A nanobody against bacterial serine acetyltransferase

The surface this nanobody covers on serine acetyltransferase, an enzyme of cysteine biosynthesis, is made of loops, with a pair of prolines set among polar and charged side chains. The structures and binding outcomes here are all computed, with no affinity measurements behind them.

Target sequence: MVESITKPIVSATEADWSREKPSNWWEPSRQLLKSIRNYQKWQQQGGIFGYFLCRWNIIQYRFWSVVTATDIPLNCQIQGGLVLPHPNGIVIHPSASIGPNCMIFQQVTIVADVKIGGHVDIGAGAKIIRSVTIGDHALIGANAVVICDVPPGATAVGIPAKIIEKKTPKV

Starting nanobody: QVQLAESGGGLVQPGGSLRLSCSASGGIDSLSWVGWYRQAPGKQRELVASIWLDSDGKTNYADSVKGRFTISRDNVEKRVYLEMNNLKPEDTAVYYCNAYRGRDSYWGQGTQVTVSS

Structure prediction before any mutation:
């Protein structure tokens, strides 16, 4: 009998910062996020060292943005624990808010005033092209075009995206 | 596990009003989102109205019911209501309450709404 392995549920409210920590220098998506996080940290702190550290992180950010081919702005509103398995082609508007522990694949577009909860996985090529709310634990299918709110825990797929029902009442 | 119960359906004349109610075993405080779906004979189930039960309270409506239907929550009675005004024969359907708690989705048994002269 194979012993059951219980894995912890990914939190929608508590960022797991270890998900963003690079283990070596050449982890471009994590280095990009590190530069954004450090820029935001030093911008808040100010002072002469804060000024220089902000400028250093802008240089790092520009380098890693080119390497990753990613457009995530320095002033983004993204909580911790973000995972970008393949960052290329991701575009996120600075007014979008993204909760903790999300995963975003390549070629995803997120427009202005999108509100994304925690532990949301966004499949490659998805387009979130209206100011919508995507609930905690939602799954966005690859190449989905999201123009309506997605309930928490729901899966949205297709063009335009529709909610896949998990349980259907039976008579 | 959460069990949902709908009430308030019935037969009404065109132009009439009904109020559907959705209750949950253990109350609605653990739910993050409630939606009302309807399914007319021979048609696909469609989302009619929804409400976020978190702090922002955002509501959404299908274009076909906007201005006529209102979804709301009652924190005292721990229920979600769908107020249906100016009902039309096209609104005839079985109405289902759907709710989410985390990743888990729950459905009620449905309540029949019939709009007929």
């Amino acid at each position: 009998m194979v012993e059951s392995i219980t894995k912890p549920i990914v939190s929608a409210t508590e960022a797991d910062w270890s998900r963003e920590k690079p283990s070596n220098w050449w982890e471009p998506s994590r280095q990009l996020l590190k530069s954004i996080r450090n820029y935001q940290k030093w911008q808040q702190q100010g002072g002469i060292f804060g000024y220089f550290l902000c400028r250093w992180n802008i240089i790092q950010y520009r380098f890693w943005s080119v390497v990753t081919a990613t457009d995530i702005p320095l002033n983004c509103q993204i909580q911790g624990g973000l995972v970008l398995p393949h960052p290329n082609g991701i575009v996120i508007h600075p007014s979008a808010s993204i909760g903790p522990n999300c995963m975003i694949f390549q070629q995803v577009t997120i427009v202005a005033d999108v509100k994304i909860g925690g532990h949301v996985d966004i499949g490659a090529g998805a387009k979130i092209i209206r100011s919508v709310t995507i609930g905690d634990h939602a799954l966005i299918g690859a190449n989905a075009v999201v123009i309506c709110d997605v309930p928490p825990g729901a899966t949205a797929v297709g063009i335009p995206a529709k909610i896949i029902e998990k349980k259907t009442p039976k008579v | 596990q959460v069990q949902l119960a709908e009430s308030g359906g019935g037969l009404v004349q065109p132009g009439g009003s009904l109020r559907l109610s959705c209750s949950a075993s253990g109350g609605i405080d653990s739910l993050s989102w409630v939606g009302w779906y309807r399914q007319a004979p021979g048609k696909q189930r469609e989302l009619v109205a929804s409400i976020w039960l978190d702090s922002d309270g955002k509501t959404n409506y299908a274009d076909s019911v906007k201005g006529r239907f209102t979804i709301s929550r009652d924190n005292v009675e721990k229920r979600v209501y769908l107020e249906m005004n100016n009902l039309k024969p096209e609104d005839t359907a079985v109405y289902y309450c759907n709710a989410y708690r985390g990743r888990d989705s729950y459905w009620g048994q449905g309540t029949q709404v019939t709009v007929s002269s």

Numbering runs sequentially along each chain, without an antibody scheme. At the start, the binder's Ser32, Trp33, Trp52 and Tyr100 gather around the target's Pro151 and Pro152. Binder residues Trp52, Lys58 and Asn60 make polar contacts with target Asp149, and binder Arg45 pairs with target Glu165. Each step tests one mutation on the template, the best design so far.

What does Y100K do in CDR3? Prediction: affinity is much higher. The tyrosine packs against the target's Pro151, Pro152 and Ala154. Lysine keeps the Pro152 contact, hydrogen bonds to that residue's backbone and forms a salt bridge with target Glu165. Elsewhere in the binder, Arg45 gives up its bridge to Glu165, Tyr37 gains a hydrogen bond to it, Arg103 bonds to the backbone of target Val10, and Trp52 loses some packing. A long, positive side chain seems to suit a spot offering both a backbone oxygen and a carboxylate. Y100K becomes the template.

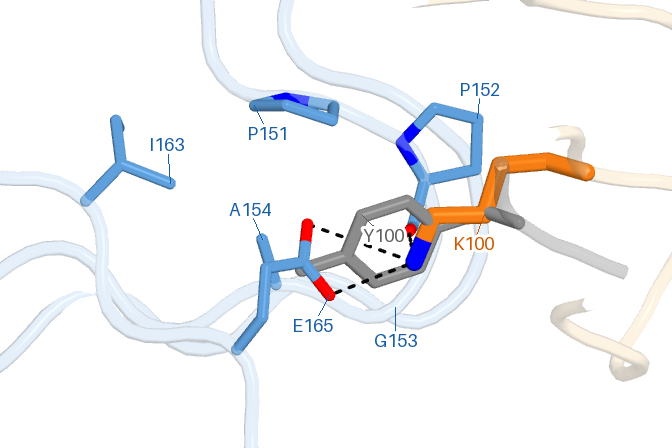
Y100K near Pro151, Pro152 and Glu165, with the old side chain gray, the new one orange and target residues blue. The close-ups each come from a single predicted structure, whose polar contacts are dashed; the text follows the consensus of the predictions, so the two can differ.

How does W33M fare in CDR1? Prediction: it greatly impairs binding. Tryptophan rests on both target prolines, while methionine reaches only Pro152, and the pose shifts. Despite some new packing, the binder loses the hydrogen bonds from Trp52 to target Asp149 and from Lys100 to target Pro152. The broad, rigid ring may help hold the nanobody in register, and Trp33 stays.

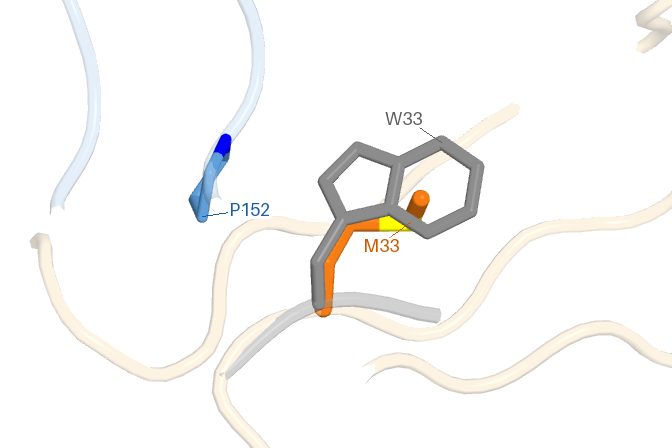
W33M beside target Pro152, with the old binder laid onto the new pose.

What happens with K100R in CDR3? Prediction: affinity is higher. Arginine retains lysine's bond to the target's Pro152 backbone and its salt bridge with Glu165, and adds packing on Pro151. The binder's Trp52 also regains contact with target Val150. The flat guanidinium group probably supplies more packing surface while preserving the charge. The template now carries Arg100.

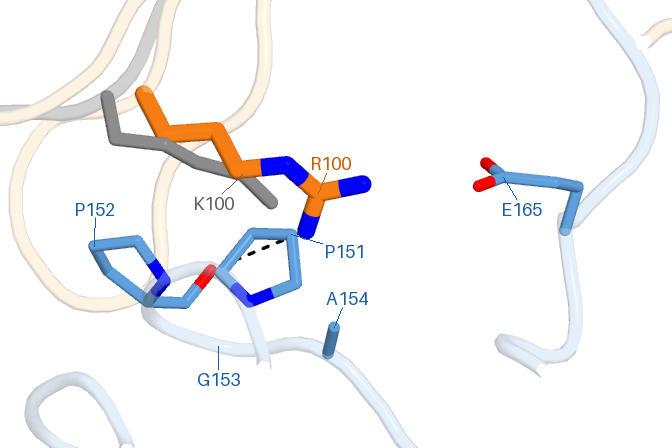
K100R with target Pro151, Pro152 and Glu165.

What is the effect of K58N in CDR2? Prediction: affinity is far lower. Lys58 lies against target Asp149 and forms a salt bridge with it. With the shorter, neutral asparagine, the model finds no reliable binding position, so there are no new contacts to inspect. Losing the charge pair is a plausible cause, and the lysine is kept.

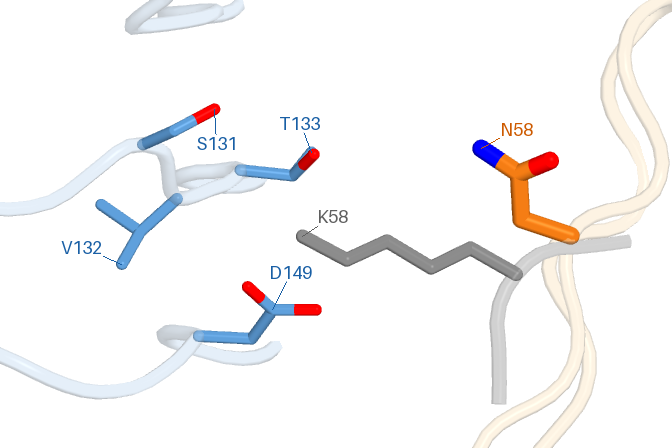
K58N near target Thr133 and Asp149.

What about W52V, also in CDR2? Prediction: binding is severely impaired. Trp52 spreads across the target's Thr133, Gly135, Val150, Pro151 and Pro152 and hydrogen bonds to Asp149. The valine variant cannot be placed with confidence, presumably because so small a side chain replaces neither that coverage nor the polar bond. Trp52 remains.

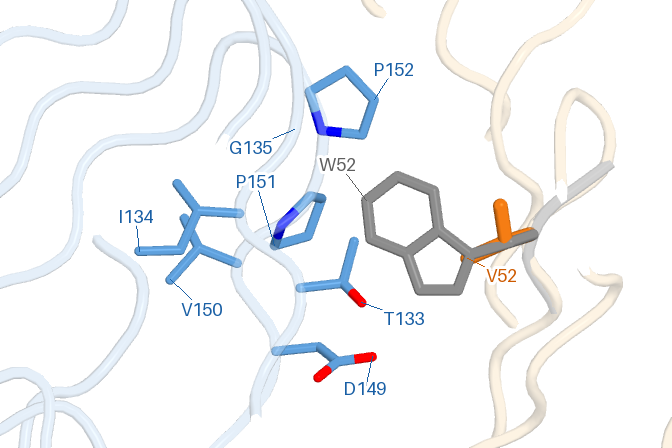
W52V with target Thr133, Asp149, Pro151 and Pro152, the variant laid onto the earlier design's pose.

How does R103A play out in CDR3? Prediction: affinity is about the same. Arginine and alanine both pack against target His137, suggesting that the long, charged end of Arg103 contributes little here. With nothing gained, the template keeps its arginine.

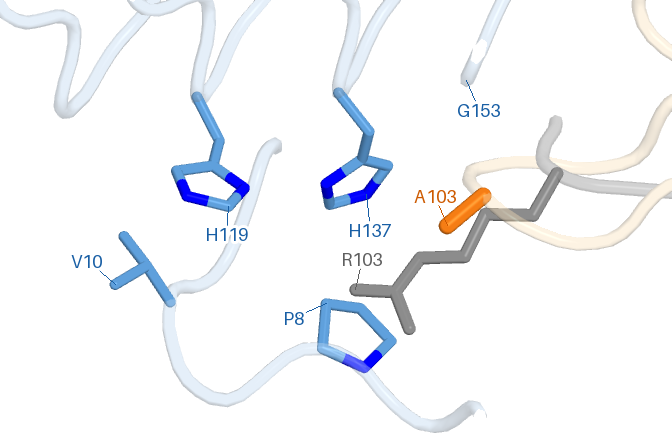
R103A near target Val10, His137 and Gly153.

What does G102I do next door? Prediction: affinity drops sharply. Glycine and isoleucine alike only graze the target's Asp136, His137, Pro152 and Gly153, and binder Lys58 even gains a hydrogen bond to target Thr133. The contacts do not explain the drop, though CDR3 may need a backbone shape that glycine adopts more easily. Gly102 is retained.

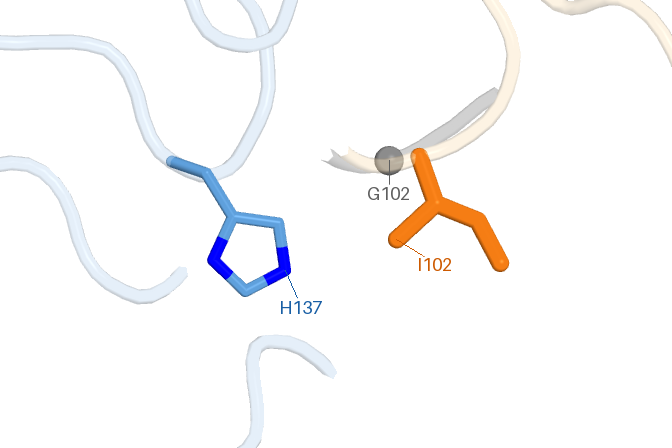
G102I beside target His137.

What comes of D56E in CDR2? Prediction: binding is essentially unchanged. Aspartate only brushes target Lys115, whereas glutamate, one carbon longer, forms a salt bridge with it. A flexible charge pair exposed to water often gains little, which may be the case here. Asp56 stays in the template.

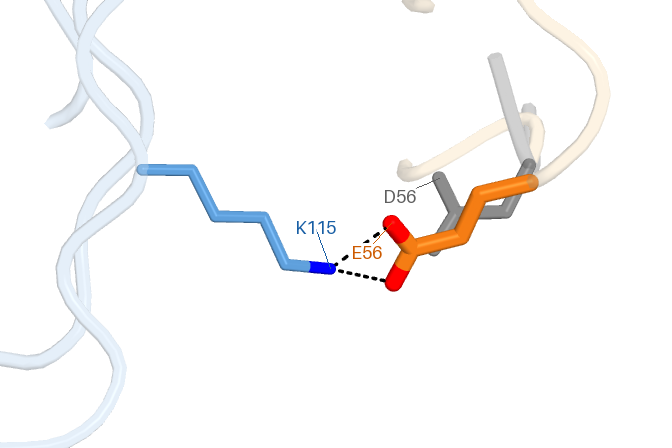
D56E with target Lys115.

How does W33F fare in CDR1? Prediction: it strongly impairs binding. Phenylalanine packs on the target's Pro151 and Pro152 just as tryptophan does, so the contact partners offer no explanation. Together with the methionine result, this suggests that the size or shape of the indole ring matters. The mutation is dropped.

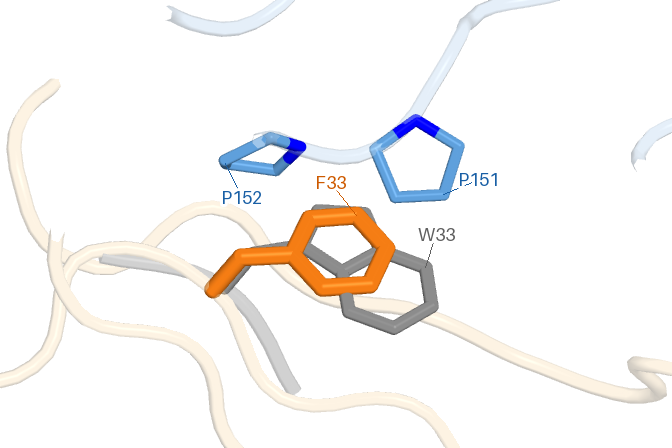
W33F with target Pro151 and Pro152.

What does S32L do in the same loop? Prediction: affinity is lower. The template's serine has only a glancing contact with target Pro152, while leucine packs against it. That added contact does not account for the loss, but the bulk may disturb CDR1. Ser32 is kept.

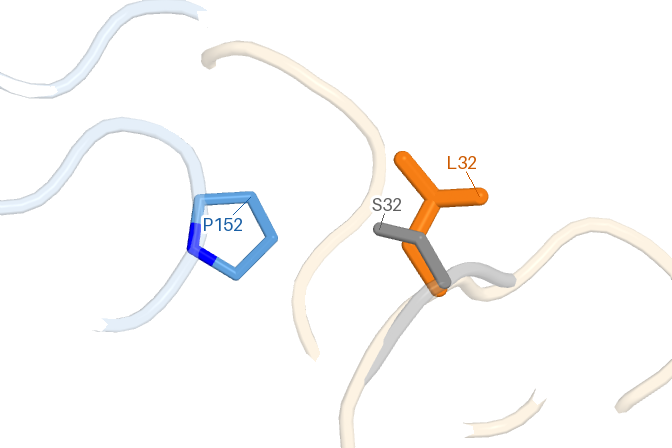
S32L beside target Pro152.

What is the effect of R100S in CDR3? Prediction: affinity is much lower. Serine still touches target Pro152 but lacks arginine's backbone hydrogen bond, Pro151 packing and Glu165 salt bridge. Binder Tyr37 also loses its bond to Glu165, and new packing between binder Arg103 and target Ile9 does not compensate. Serine appears to lack the necessary reach and charge, so Arg100 stays.

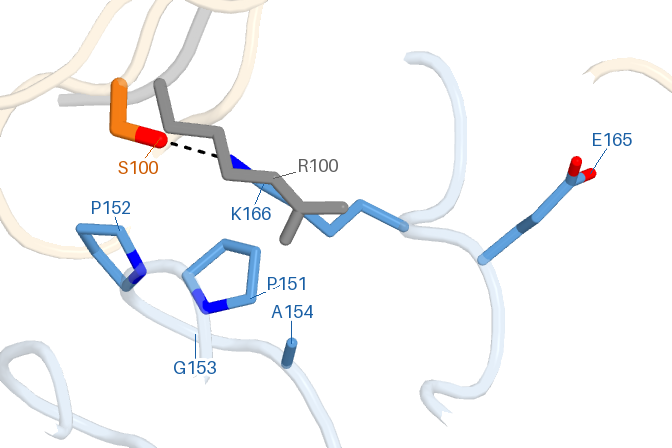
R100S with target Pro151, Pro152 and Glu165.

What happens with R100I? Prediction: binding is greatly impaired. Arginine's contacts with the target prolines and Glu165 give way to a model with no dependable binding position. Isoleucine offers a nonpolar surface, but its side chain can form neither a hydrogen bond nor a salt bridge, which probably matters here. The template is unchanged.

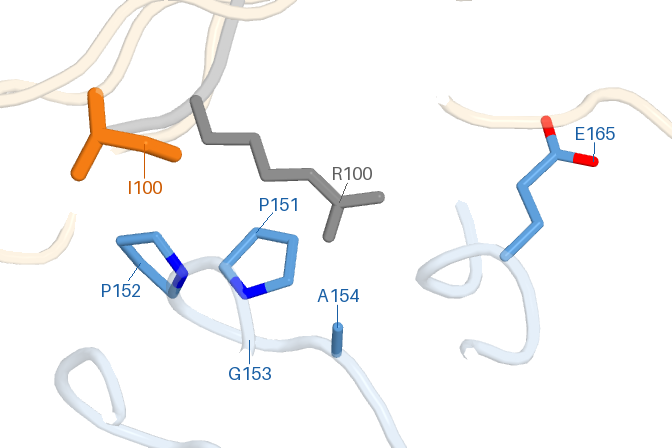
R100I near target Pro151, Pro152 and Glu165.

What does R103L do further along CDR3? Prediction: it impairs binding. Leucine keeps arginine's packing on target His137 and adds Ile9, so the contacts leave the decline unexplained. Since alanine is tolerated, losing the charge is an unlikely cause, and leucine's branched bulk may simply fit less well. Arg103 remains.

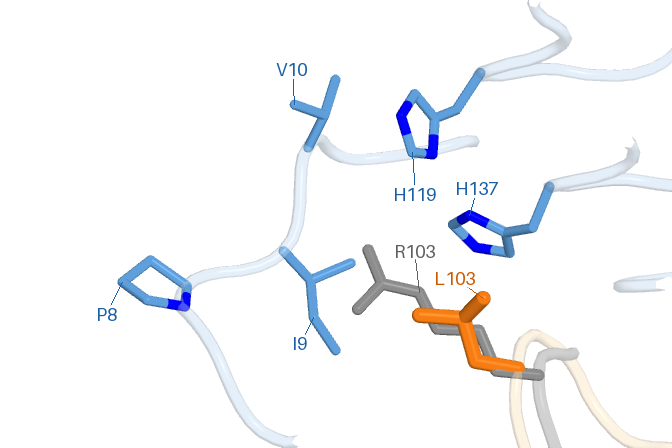
R103L with target Ile9 and His137.

How does R100N play out in the same loop? Prediction: affinity is far lower, and the nanobody's placement becomes uncertain. Asparagine can donate hydrogen bonds, but it is neutral and probably too short to span the target's Pro152 and Glu165 as arginine does. Polarity alone seems insufficient, and Arg100 is retained.

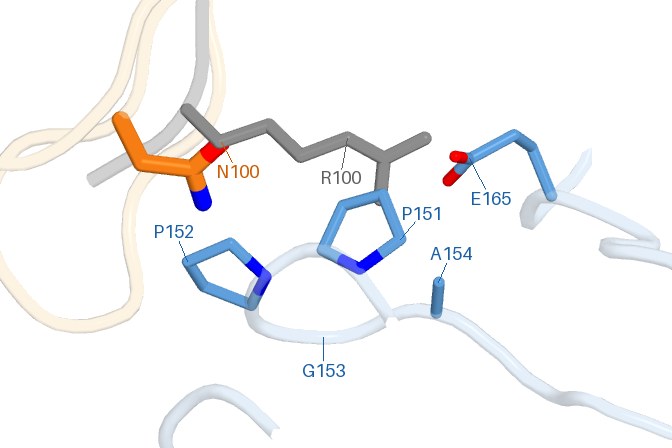
R100N near target Pro151, Pro152 and Glu165.

What comes of S32I in CDR1? Prediction: affinity is lower. Like leucine, isoleucine turns serine's light touch on target Pro152 into packing, without benefit. The two results suggest that bulky nonpolar groups carry a cost here that the contacts do not reveal. Ser32 stays.

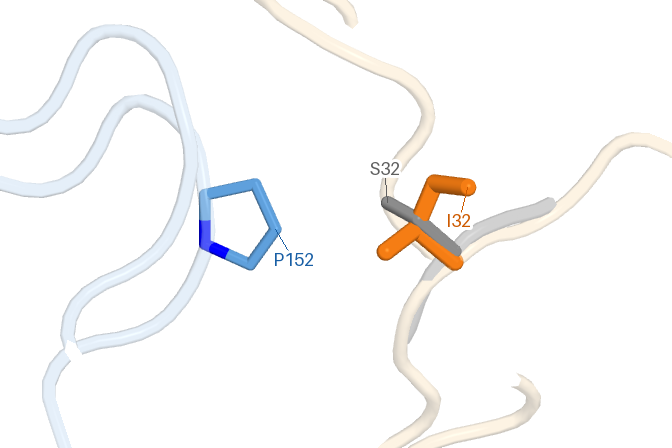
S32I beside target Pro152.

The best design overall comes from step 3 and differs from the start only by Y100R, reached by way of lysine. Its predicted affinity is much higher than the starting nanobody's, and its interface is modelled with confidence.

Final nanobody: QVQLAESGGGLVQPGGSLRLSCSASGGIDSLSWVGWYRQAPGKQRELVASIWLDSDGKTNYADSVKGRFTISRDNVEKRVYLEMNNLKPEDTAVYYCNARRGRDSYWGQGTQVTVSS

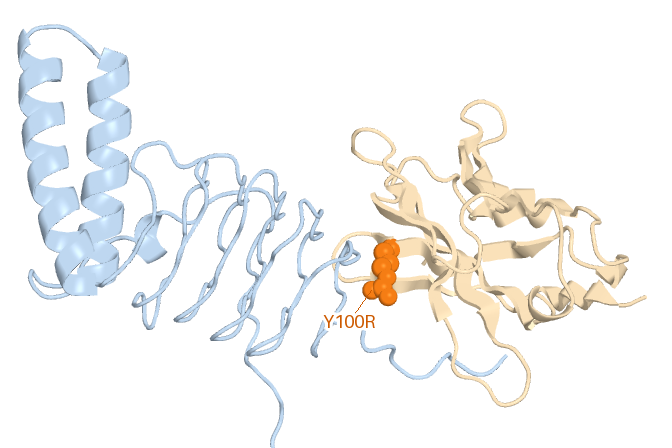
The whole final complex, with the target pale blue, the binder pale orange and the Y100R side chain as orange spheres.

So what does this target want? The predictions favor a binder that covers Pro151 and Pro152 and supplies a positive partner for each of the flanking acids, Asp149 and Glu165. Binder position 100 does best with a long, positive side chain, arginine ahead of lysine, that reaches both the Pro152 backbone and Glu165. Tryptophans at 33 and 52 cover the prolines, and Lys58 pairs with Asp149. Framework residues Tyr37 and Asn60 add hydrogen bonds to the two acids, though neither is mutated here.

The predictions disfavor smaller side chains at binder positions 33 and 52, neutral ones at 58 and 100, and bulky aliphatic ones at 32, 102 and 103. Serine at 32 and glycine at 102 are best left in place, while alanine at 103 and glutamate at 56 are tolerated without gain. An extra contact alone is no sign of better predicted binding.